The starting design is a nanobody against a STAS/SEC14 domain-containing protein from Actinomycetota. All structures here are models, and the effects on binding are computed estimates with no experimental test.

Target sequence: MRCEWLEENGLRFLCVDYRGGLSKDEMLTLLEQQVGEVEAAGHGARVLILVDPNDRPHPDFLDAVKHAYRERMDPAGAKVAFVGVSGIGRSVVRGLQLMAGGLGALAFPARDKALEYLAR

Starting nanobody: QVQLQESGGGLVQAGGSLRLSCAASGNTSSIYWTGWYRQAPGKEREFVAGIFSSGTTSYADSVKGRFTISRDNAKNTVYLQMNSLKPEDTAVYYCAVNLKGRTSSRYFDPYWGQGTQVTVSS

Backbone model:
Amino acid sequence: MRCEWLEENGLRFLCVDYRGGLSKDEMLTLLEQQVGEVEAAGHGARVLILVDPNDRPHPDFLDAVKHAYRERMDPAGAKVAFVGVSGIGRSVVRGLQLMAGGLGALAFPARDKALEYLAR
Amino acid sequence: QVQLQESGGGLVQAGGSLRLSCAASGNTSSIYWTGWYRQAPGKEREFVAGIFSSGTTSYADSVKGRFTISRDNAKNTVYLQMNSLKPEDTAVYYCAVNLKGRTSSRYFDPYWGQGTQVTVSS
């Protein structure tokens, strides 16, 4: 499963795995699953997002991410940690960080740091 | 790669206190999280308390305010101070650690200790 609720380190979170060379359409489908799960959880969901550091996502996906975060993730109070971000992805995460609404979207070098952030 | 030795379990009256210890040896520099779980007869293992190497702590609702987790980095030992013990705290308590760089598991797969019995009598 690429989008599933896990429990690690006493922390319950949604894990969303974009790794493995997904097509644009696969990524867009996964994004909708991610957002749907966050909204269904009510408010304050904790989300771990895994990406390939060398992936170059299609521009249509990147636009959809920005829209989904502004319109759906941030209003649901989601706390988001990314692992594996580099290059253009780093700019996307920075953009998400700068959007209004008390956003908790940050990028981390490793899973352990991301989980620690989500646990705070 | 990591060996865990729990100690400090025993029999105690309700309202009493115990301190559990989890001493780690082996590849301890990779440990980023240590936690305590417990399992009563006929029940599933449940989370009790955890601590990240940074010092960030978390607790199950059932133990908040009564239990305190702490870390002695010099001894590679994590403690669980259990106060105001109740009969429902009776269980085998297990120490668990997660290591940096563990690959690809979709689920929680820590290293576990052998367990130490805690019995709280009325």
């Amino acid at each position: 499963m690429r989008c599933e609720w896990l429990e690690e380190n006493g922390l319950r979170f949604l894990c969303v795995d974009y790794r493995g060379g997904l097509s644009k359409d696969e990524m867009l489908t996964l994004l909708e699953q991610q957002v749907g799960e966050v909204e269904a959880a009510g408010h304050g969901a904790r989300v771990l997002i895994l990406v390939d550091p060398n992936d170059r996502p299609h521009p249509d996906f990147l636009d959809a991410v920005k829209h989904a975060y502004r319109e759906r993730m941030d209003p649901a109070g989601a706390k988001v940690a990314f692992v594996g971000v580099s290059g253009i992805g780093r700019s996307v995460v920075r953009g998400l960080q700068l959007m209004a609404g008390g956003l908790g979207a940050l990028a981390f070098p490793a899973r352990d740091k991301a989980l620690e952030y989500l646990a705070r | 790669q990591v060996q865990l030795q729990e100690s400090g379990g025993g029999l105690v009256q309700a309202g009493g206190s115990l301190r559990l210890s989890c001493a780690a040896s082996g590849n301890t520099s990779s440990i980023y999280w240590t936690g305590w779980y417990r399992q009563a007869p006929g029940k599933e293992r449940e989370f009790v308390a955890g601590i990240f190497s940074s010092g960030t702590t978390s607790y199950a609702d059932s133990v908040k305010g009564r239990f305190t987790i702490s870390r002695d980095n010099a001894k590679n030992t994590v403690y669980l101070q259990m106060n105001s013990l109740k009969p429902e705290d009776t269980a085998v308590y297990y120490c668990a650690v997660n290591l940096k760089g563990r690959t690809s598991s979709r689920y929680f797969d820590p290293y576990w200790g052998q367990g130490t019995q805690v019995t709280v009598s009325s």

Numbering is sequential along each chain, with no antibody scheme. The nanobody gathers around Asn9 in a target loop, hydrogen-bonding to it through Tyr32 and Trp33 of CDR1 and Asn98 of CDR3. Framework Phe47 and CDR3 Phe108 touch the neighboring target Gly10 and Glu8, respectively. CDR2 meets a target helix, where Phe52 lies against Leu115, Glu116 and Ala119, and Ser54 hydrogen-bonds to Glu116. Each candidate is built from and compared with the template, the best design so far.

## Candidate 1

Problem: What do T56W in CDR2 and S105V and F108V in CDR3 do together?

Solution: Predicted binding is improved, and this becomes the template. Thr56 only grazes the target helix, whereas tryptophan spreads against Ala119 and Arg120 at its end. Val105 reaches target Val83, a nonpolar partner, while position 108 gives up target Glu8. Added packing may explain the gain, but no mutation can be credited alone.

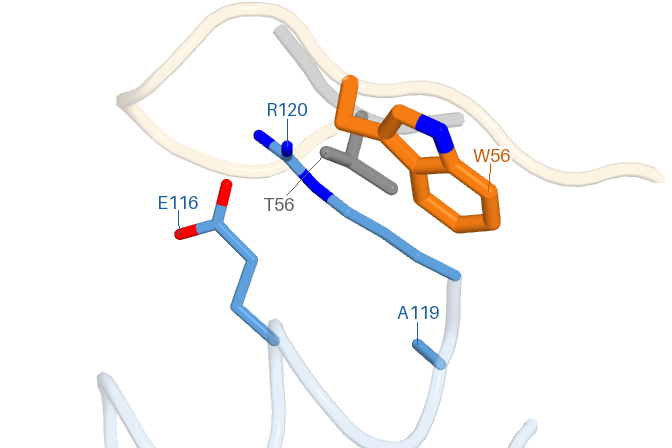
T56W beside target Glu116, Ala119 and Arg120, with the old side chain gray, the new one orange and target residues blue. In every panel, a dashed line is a polar contact in that particular model; the description keeps to bonds found in a majority of the models.

## Candidate 2

Problem: How does W56S, a much smaller CDR2 side chain, compare?

Solution: It ranks lower and is dropped. Serine merely brushes target Glu116 and loses the packing on Ala119 and Arg120, suggesting that the ring's broad surface matters.

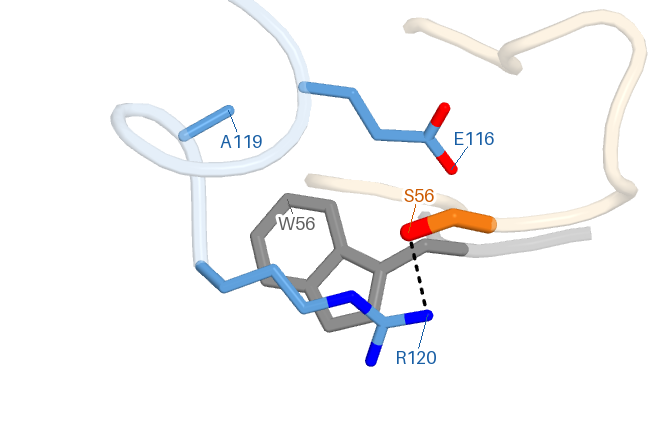
W56S near target Glu116, Ala119 and Arg120.

## Candidate 3

Problem: What follows from Y32Q, S58E and S104A, one in each CDR?

Solution: The candidate is expected to be a much weaker binder and is discarded. It has no reliable modeled placement. Losing the Tyr32 ring against target Asn9 and Asp112 could be responsible, but the mutations cannot be separated.

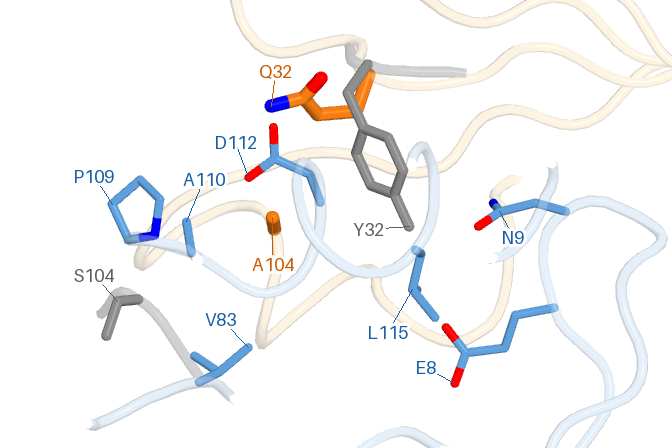
S104A and Y32Q laid onto the template's pose, near target Glu8, Asn9, Ala110 and Asp112.

## Candidate 4

Problem: What happens when Y107R puts a positive charge in CDR3?

Solution: The mutation is predicted to be beneficial and joins the template. Tyr107 rests on target Glu8 and Arg111, whereas arginine forms a salt bridge with Glu4 on a target strand. Nearby contacts shift too, with Ser104 and Arg106 bonding to target Arg19 and Met1, respectively. The gain may reflect this rearrangement as well as the charge pairing.

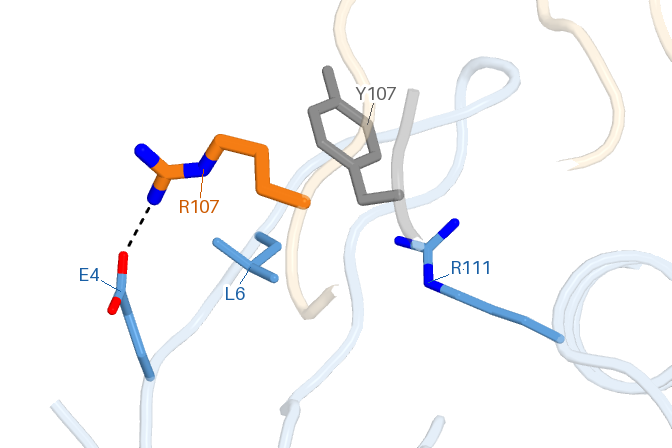
Y107R near target Glu4, Leu6 and Arg111, with the old binder laid onto the new pose.

## Candidate 5

Problem: What comes of removing hydroxyls with Y32F in CDR1 and S54G in CDR2?

Solution: Predicted binding is reduced, so the template stays. Phe32 keeps its packing but cannot make tyrosine's hydrogen bonds to target Glu8 and Asn9. Gly54 still bonds to target Glu116, now through its backbone. The missing tyrosine hydroxyl is a plausible cause, though glycine's flexibility could contribute.

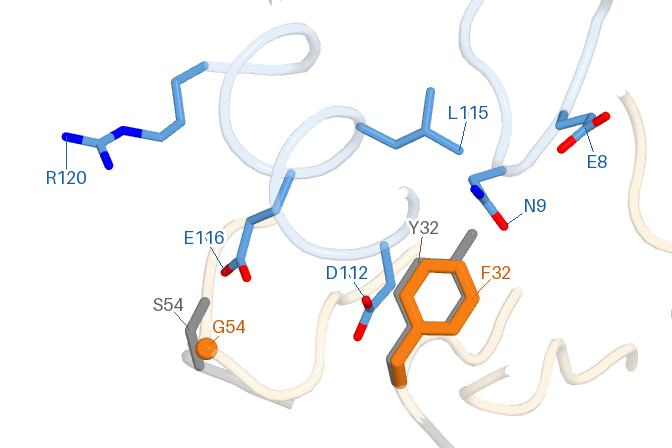
Y32F and S54G near target Glu8, Asn9, Asp112 and Glu116.

## Candidate 6

Problem: How does CDR3 respond to T103D and R106G?

Solution: The pair is predicted to be neutral and is not kept. Position 103 leaves target Arg19 and Val83, and salt bridges disappear between Arg106 and target Asp17 and between Arg107 and target Glu4. Ser104 regains contacts with target Ala110 and Arg111, so an alternative loop arrangement may compensate.

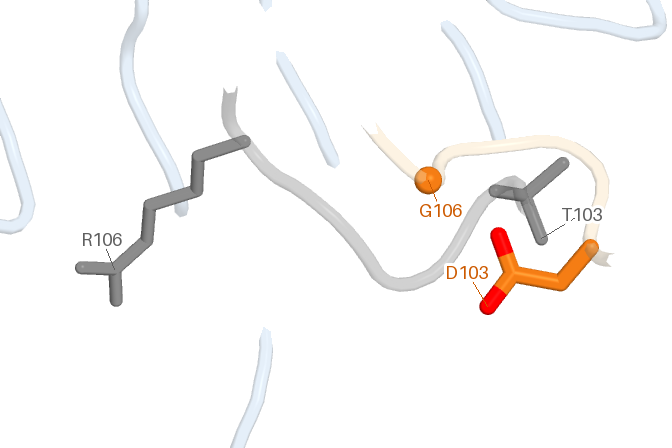
R106G and T103D, with the old binder laid onto the new pose and no target residue close enough to draw.

## Candidate 7

Problem: What is the effect of R106Y with V108K in CDR3?

Solution: This candidate is predicted to bind worse and is set aside. Neither new side chain holds a lasting contact. Position 106 leaves target Cys15 and Asp17, and Arg107 loses target Glu4, apparently without compensation.

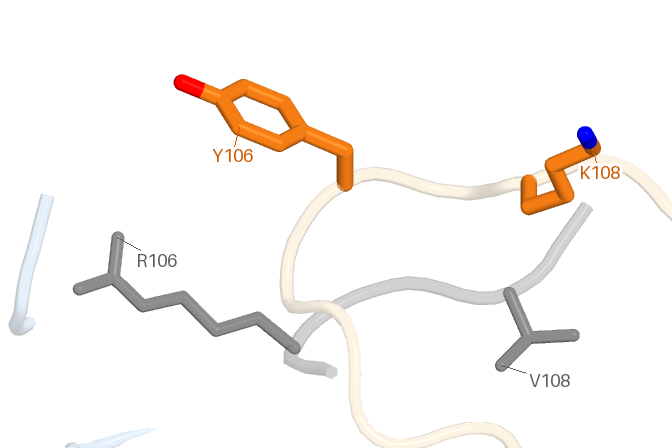
R106Y and V108K, with the old binder laid onto the new pose and no target residue within drawing range.

## Candidate 8

Problem: How do F52R and S54A in CDR2 fare alongside R106I in CDR3?

Solution: They rank far lower and are rejected. The mutations remove the ring between target Asn9 and the helix, the hydroxyl facing target Glu116 and the charge paired with target Asp17. No dependable pose emerges to show which loss matters.

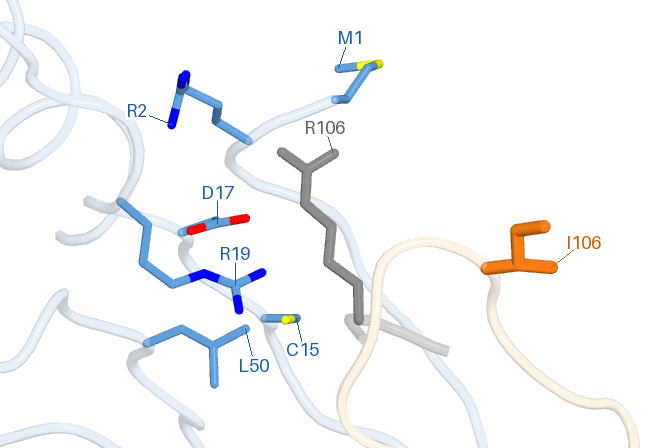
R106I laid onto the template's pose, near target Arg2, Cys15, Asp17 and Arg19.

## Candidate 9

Problem: What does exchanging aromatic rings through W56Y do in CDR2?

Solution: Predicted binding is essentially unchanged, and Trp56 stays. Tyrosine also lies against target Arg120, and it packs on Ala119 and bonds to its backbone. Either large ring seems adequate.

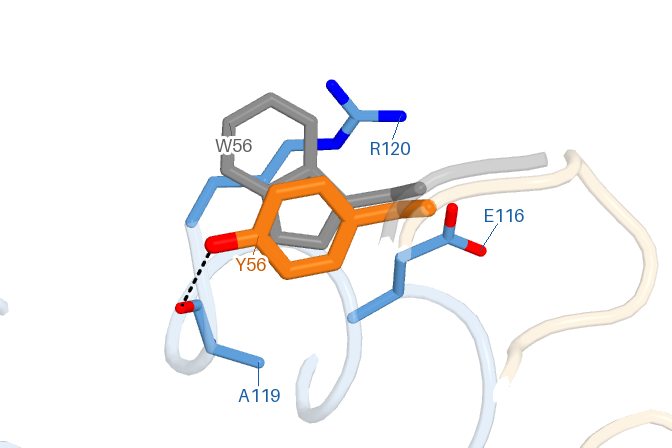
W56Y beside target Glu116, Ala119 and Arg120.

## Candidate 10

Problem: What do S58N in CDR2 and S104I in CDR3 bring?

Solution: The result is expected to be a stronger binder and becomes the template. Asn58 reaches the backbone of target Asn9 with a hydrogen bond that the shorter serine lacks. Ile104 retains the backbone bond to target Arg19 and adds hydrophobic packing on the target's strand residues Leu50 and Val83. Either mutation, or both, could supply the gain.

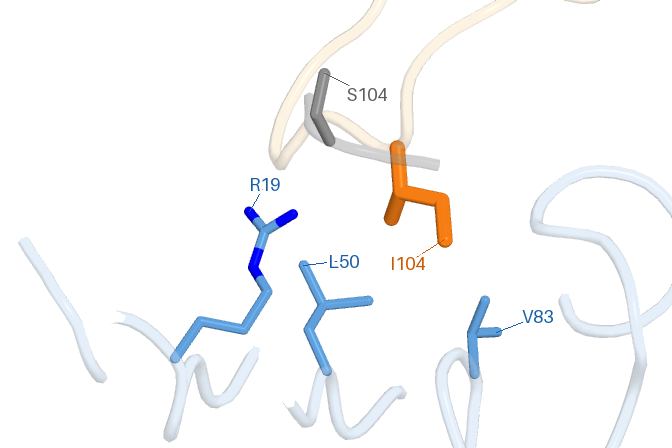
S104I near target Arg19, Leu50 and Val83.

## Candidate 11

Problem: How does S54R in CDR2 combine with I104V in CDR3?

Solution: The combination is predicted to be deleterious and is dropped. Val104 preserves isoleucine's contacts. Arg54 replaces serine's hydrogen bond to target Glu116 with a salt bridge, but it approaches the positive target Lys113, and Trp56 slips off target Ala119. Repulsion or crowding may outweigh the new pairing.

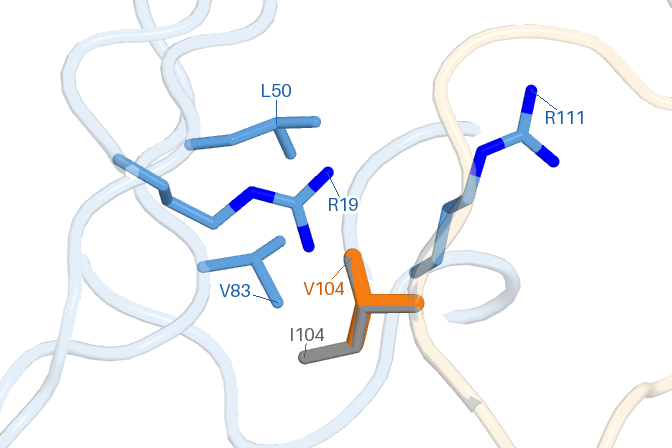
I104V near target Arg19, Leu50, Val83 and Arg111.

## Candidate 12

Problem: What does F52H alone do in CDR2?

Solution: Predicted binding is sharply reduced, and Phe52 is retained. Phenylalanine lies against target Asn9, Glu116 and Ala119, while the histidine variant finds no convincing pose. A smaller, more polar ring probably fills this space poorly.

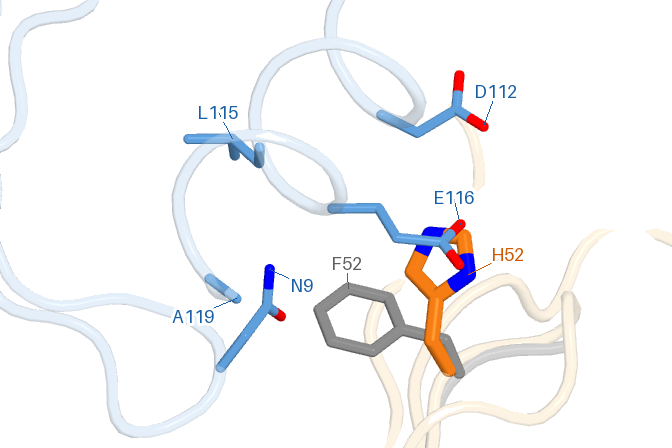
F52H laid onto the template's pose, near target Asn9, Leu115, Glu116 and Ala119.

## Candidate 13

Problem: How does R106Y behave by itself in CDR3?

Solution: It ranks about level with the template and is not adopted. Tyrosine gives up the salt bridge to target Asp17 but still packs on Cys15 and Asp17, bonds to Glu4 and avoids arginine's repulsion from target Arg2 and Arg19. These changes may cancel. This casts suspicion on V108K in candidate 7, although the template differs.

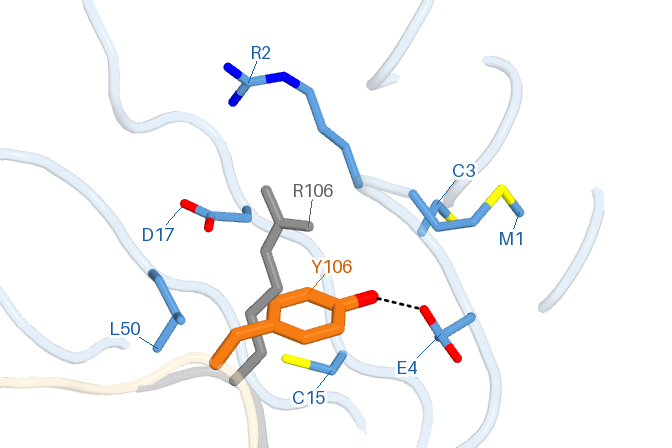
R106Y near target Arg2, Glu4, Cys15 and Asp17.

## Candidate 14

Problem: What results from F52M and W56S in CDR2 plus R107Y in CDR3?

Solution: The candidate is predicted to bind far worse and is discarded. Met52 keeps target Asn9 and Glu116 but misses Ala119, Ser56 makes no lasting contact, and Tyr107 lacks the salt bridge to target Glu4. The results of candidates 2 and 4 suggest several losses adding up.

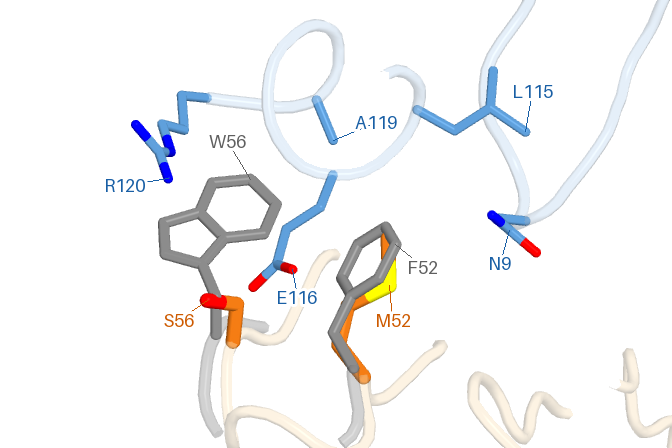
F52M and W56S near target Asn9, Glu116, Ala119 and Arg120.

## Candidate 15

Problem: Where do N98P and I104S in CDR3 leave the design?

Solution: It ranks far lower, and the template stands. Proline cannot reproduce the Asn98 hydrogen bond to target Asn9 and may distort the loop. Ser104 keeps the backbone bond to target Arg19 but loses Leu50 and Val83. Both mutations could contribute.

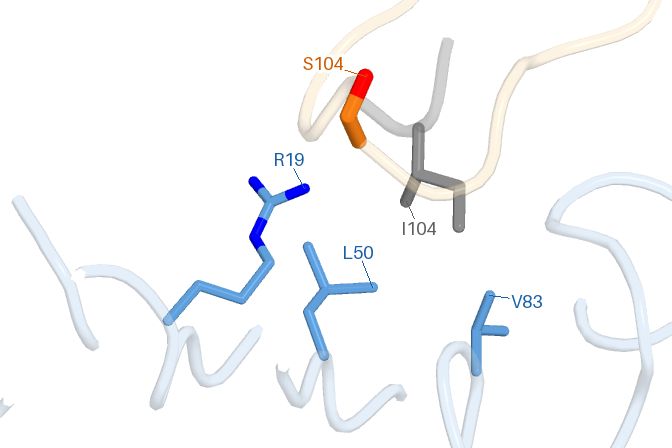
I104S near target Arg19, Leu50 and Val83.

## Candidate 16

Problem: What do Y32R, W56S and V108D, spread across the CDRs, do?

Solution: They are predicted to be strongly deleterious and are not kept. Arg32 gains a salt bridge with target Asp112 but loses tyrosine's bonds to Glu8 and Asn9, and Lys100 no longer touches target Asp112. Ser56 again abandons target Ala119 and Arg120, while position 108 stays marginal. Losing the aromatic side chains is a likely explanation.

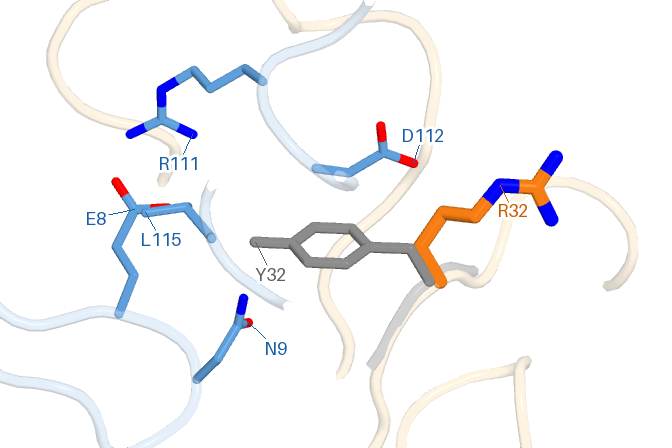
Y32R near target Glu8, Asn9 and Asp112.

## Candidate 17

Problem: What does I104V do on its own in CDR3?

Solution: Predicted binding is about unchanged, and Ile104 stays. Valine keeps the contacts with target Arg19, Leu50 and Val83. This points to S54R as the liability in candidate 11.

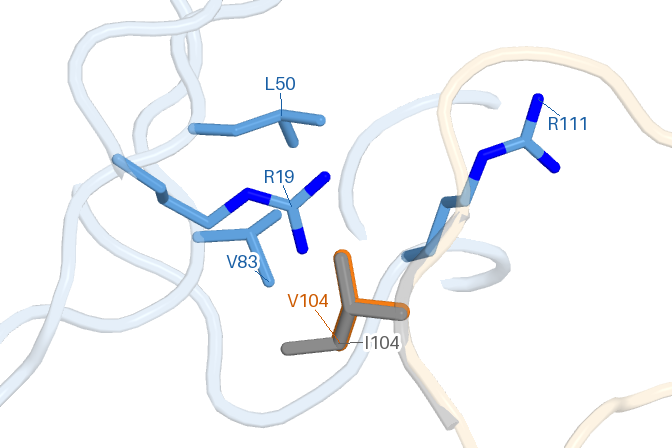
I104V beside target Arg19, Leu50, Val83 and Arg111.

## The resulting design

Candidate 10 is the overall best, carrying T56W, S58N, S104I, S105V, Y107R and F108V. It is predicted to bind far better than the start, with a confidently modeled interface.

Final nanobody: QVQLQESGGGLVQAGGSLRLSCAASGNTSSIYWTGWYRQAPGKEREFVAGIFSSGWTNYADSVKGRFTISRDNAKNTVYLQMNSLKPEDTAVYYCAVNLKGRTIVRRVDPYWGQGTQVTVSS

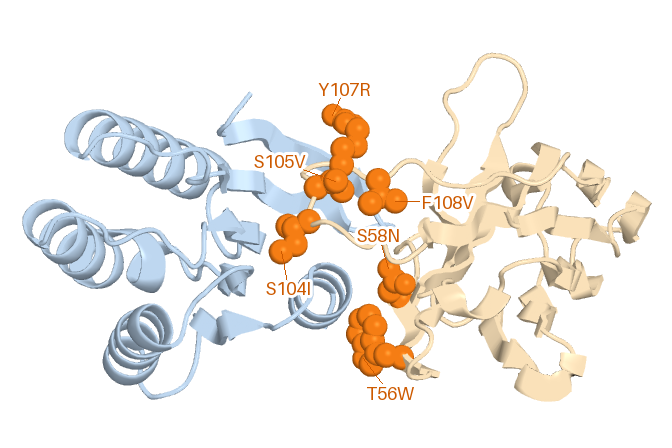
The final complex, with the target pale blue, the nanobody pale orange and mutated side chains as orange spheres.

## What the predictions favor

Around the target's Asn9 loop, the predictions favor hydrogen bonding from Tyr32, Asn58 and Asn98, though mutations at these positions are only seen in combinations. Along the target helix, they favor phenylalanine at nanobody position 52, a small serine at 54, and tryptophan or tyrosine at 56. In CDR3, isoleucine or valine at 104 suits target Leu50 and Val83, and Arg107 pairs with target Glu4. Position 106 is more permissive, accepting arginine or tyrosine.

The models argue against histidine at 52, serine at 56 and probably arginine at 54, where a new salt bridge comes with a like charge nearby. Less certainly, they discourage replacing Tyr32, putting proline at 98 or adding charge at 108.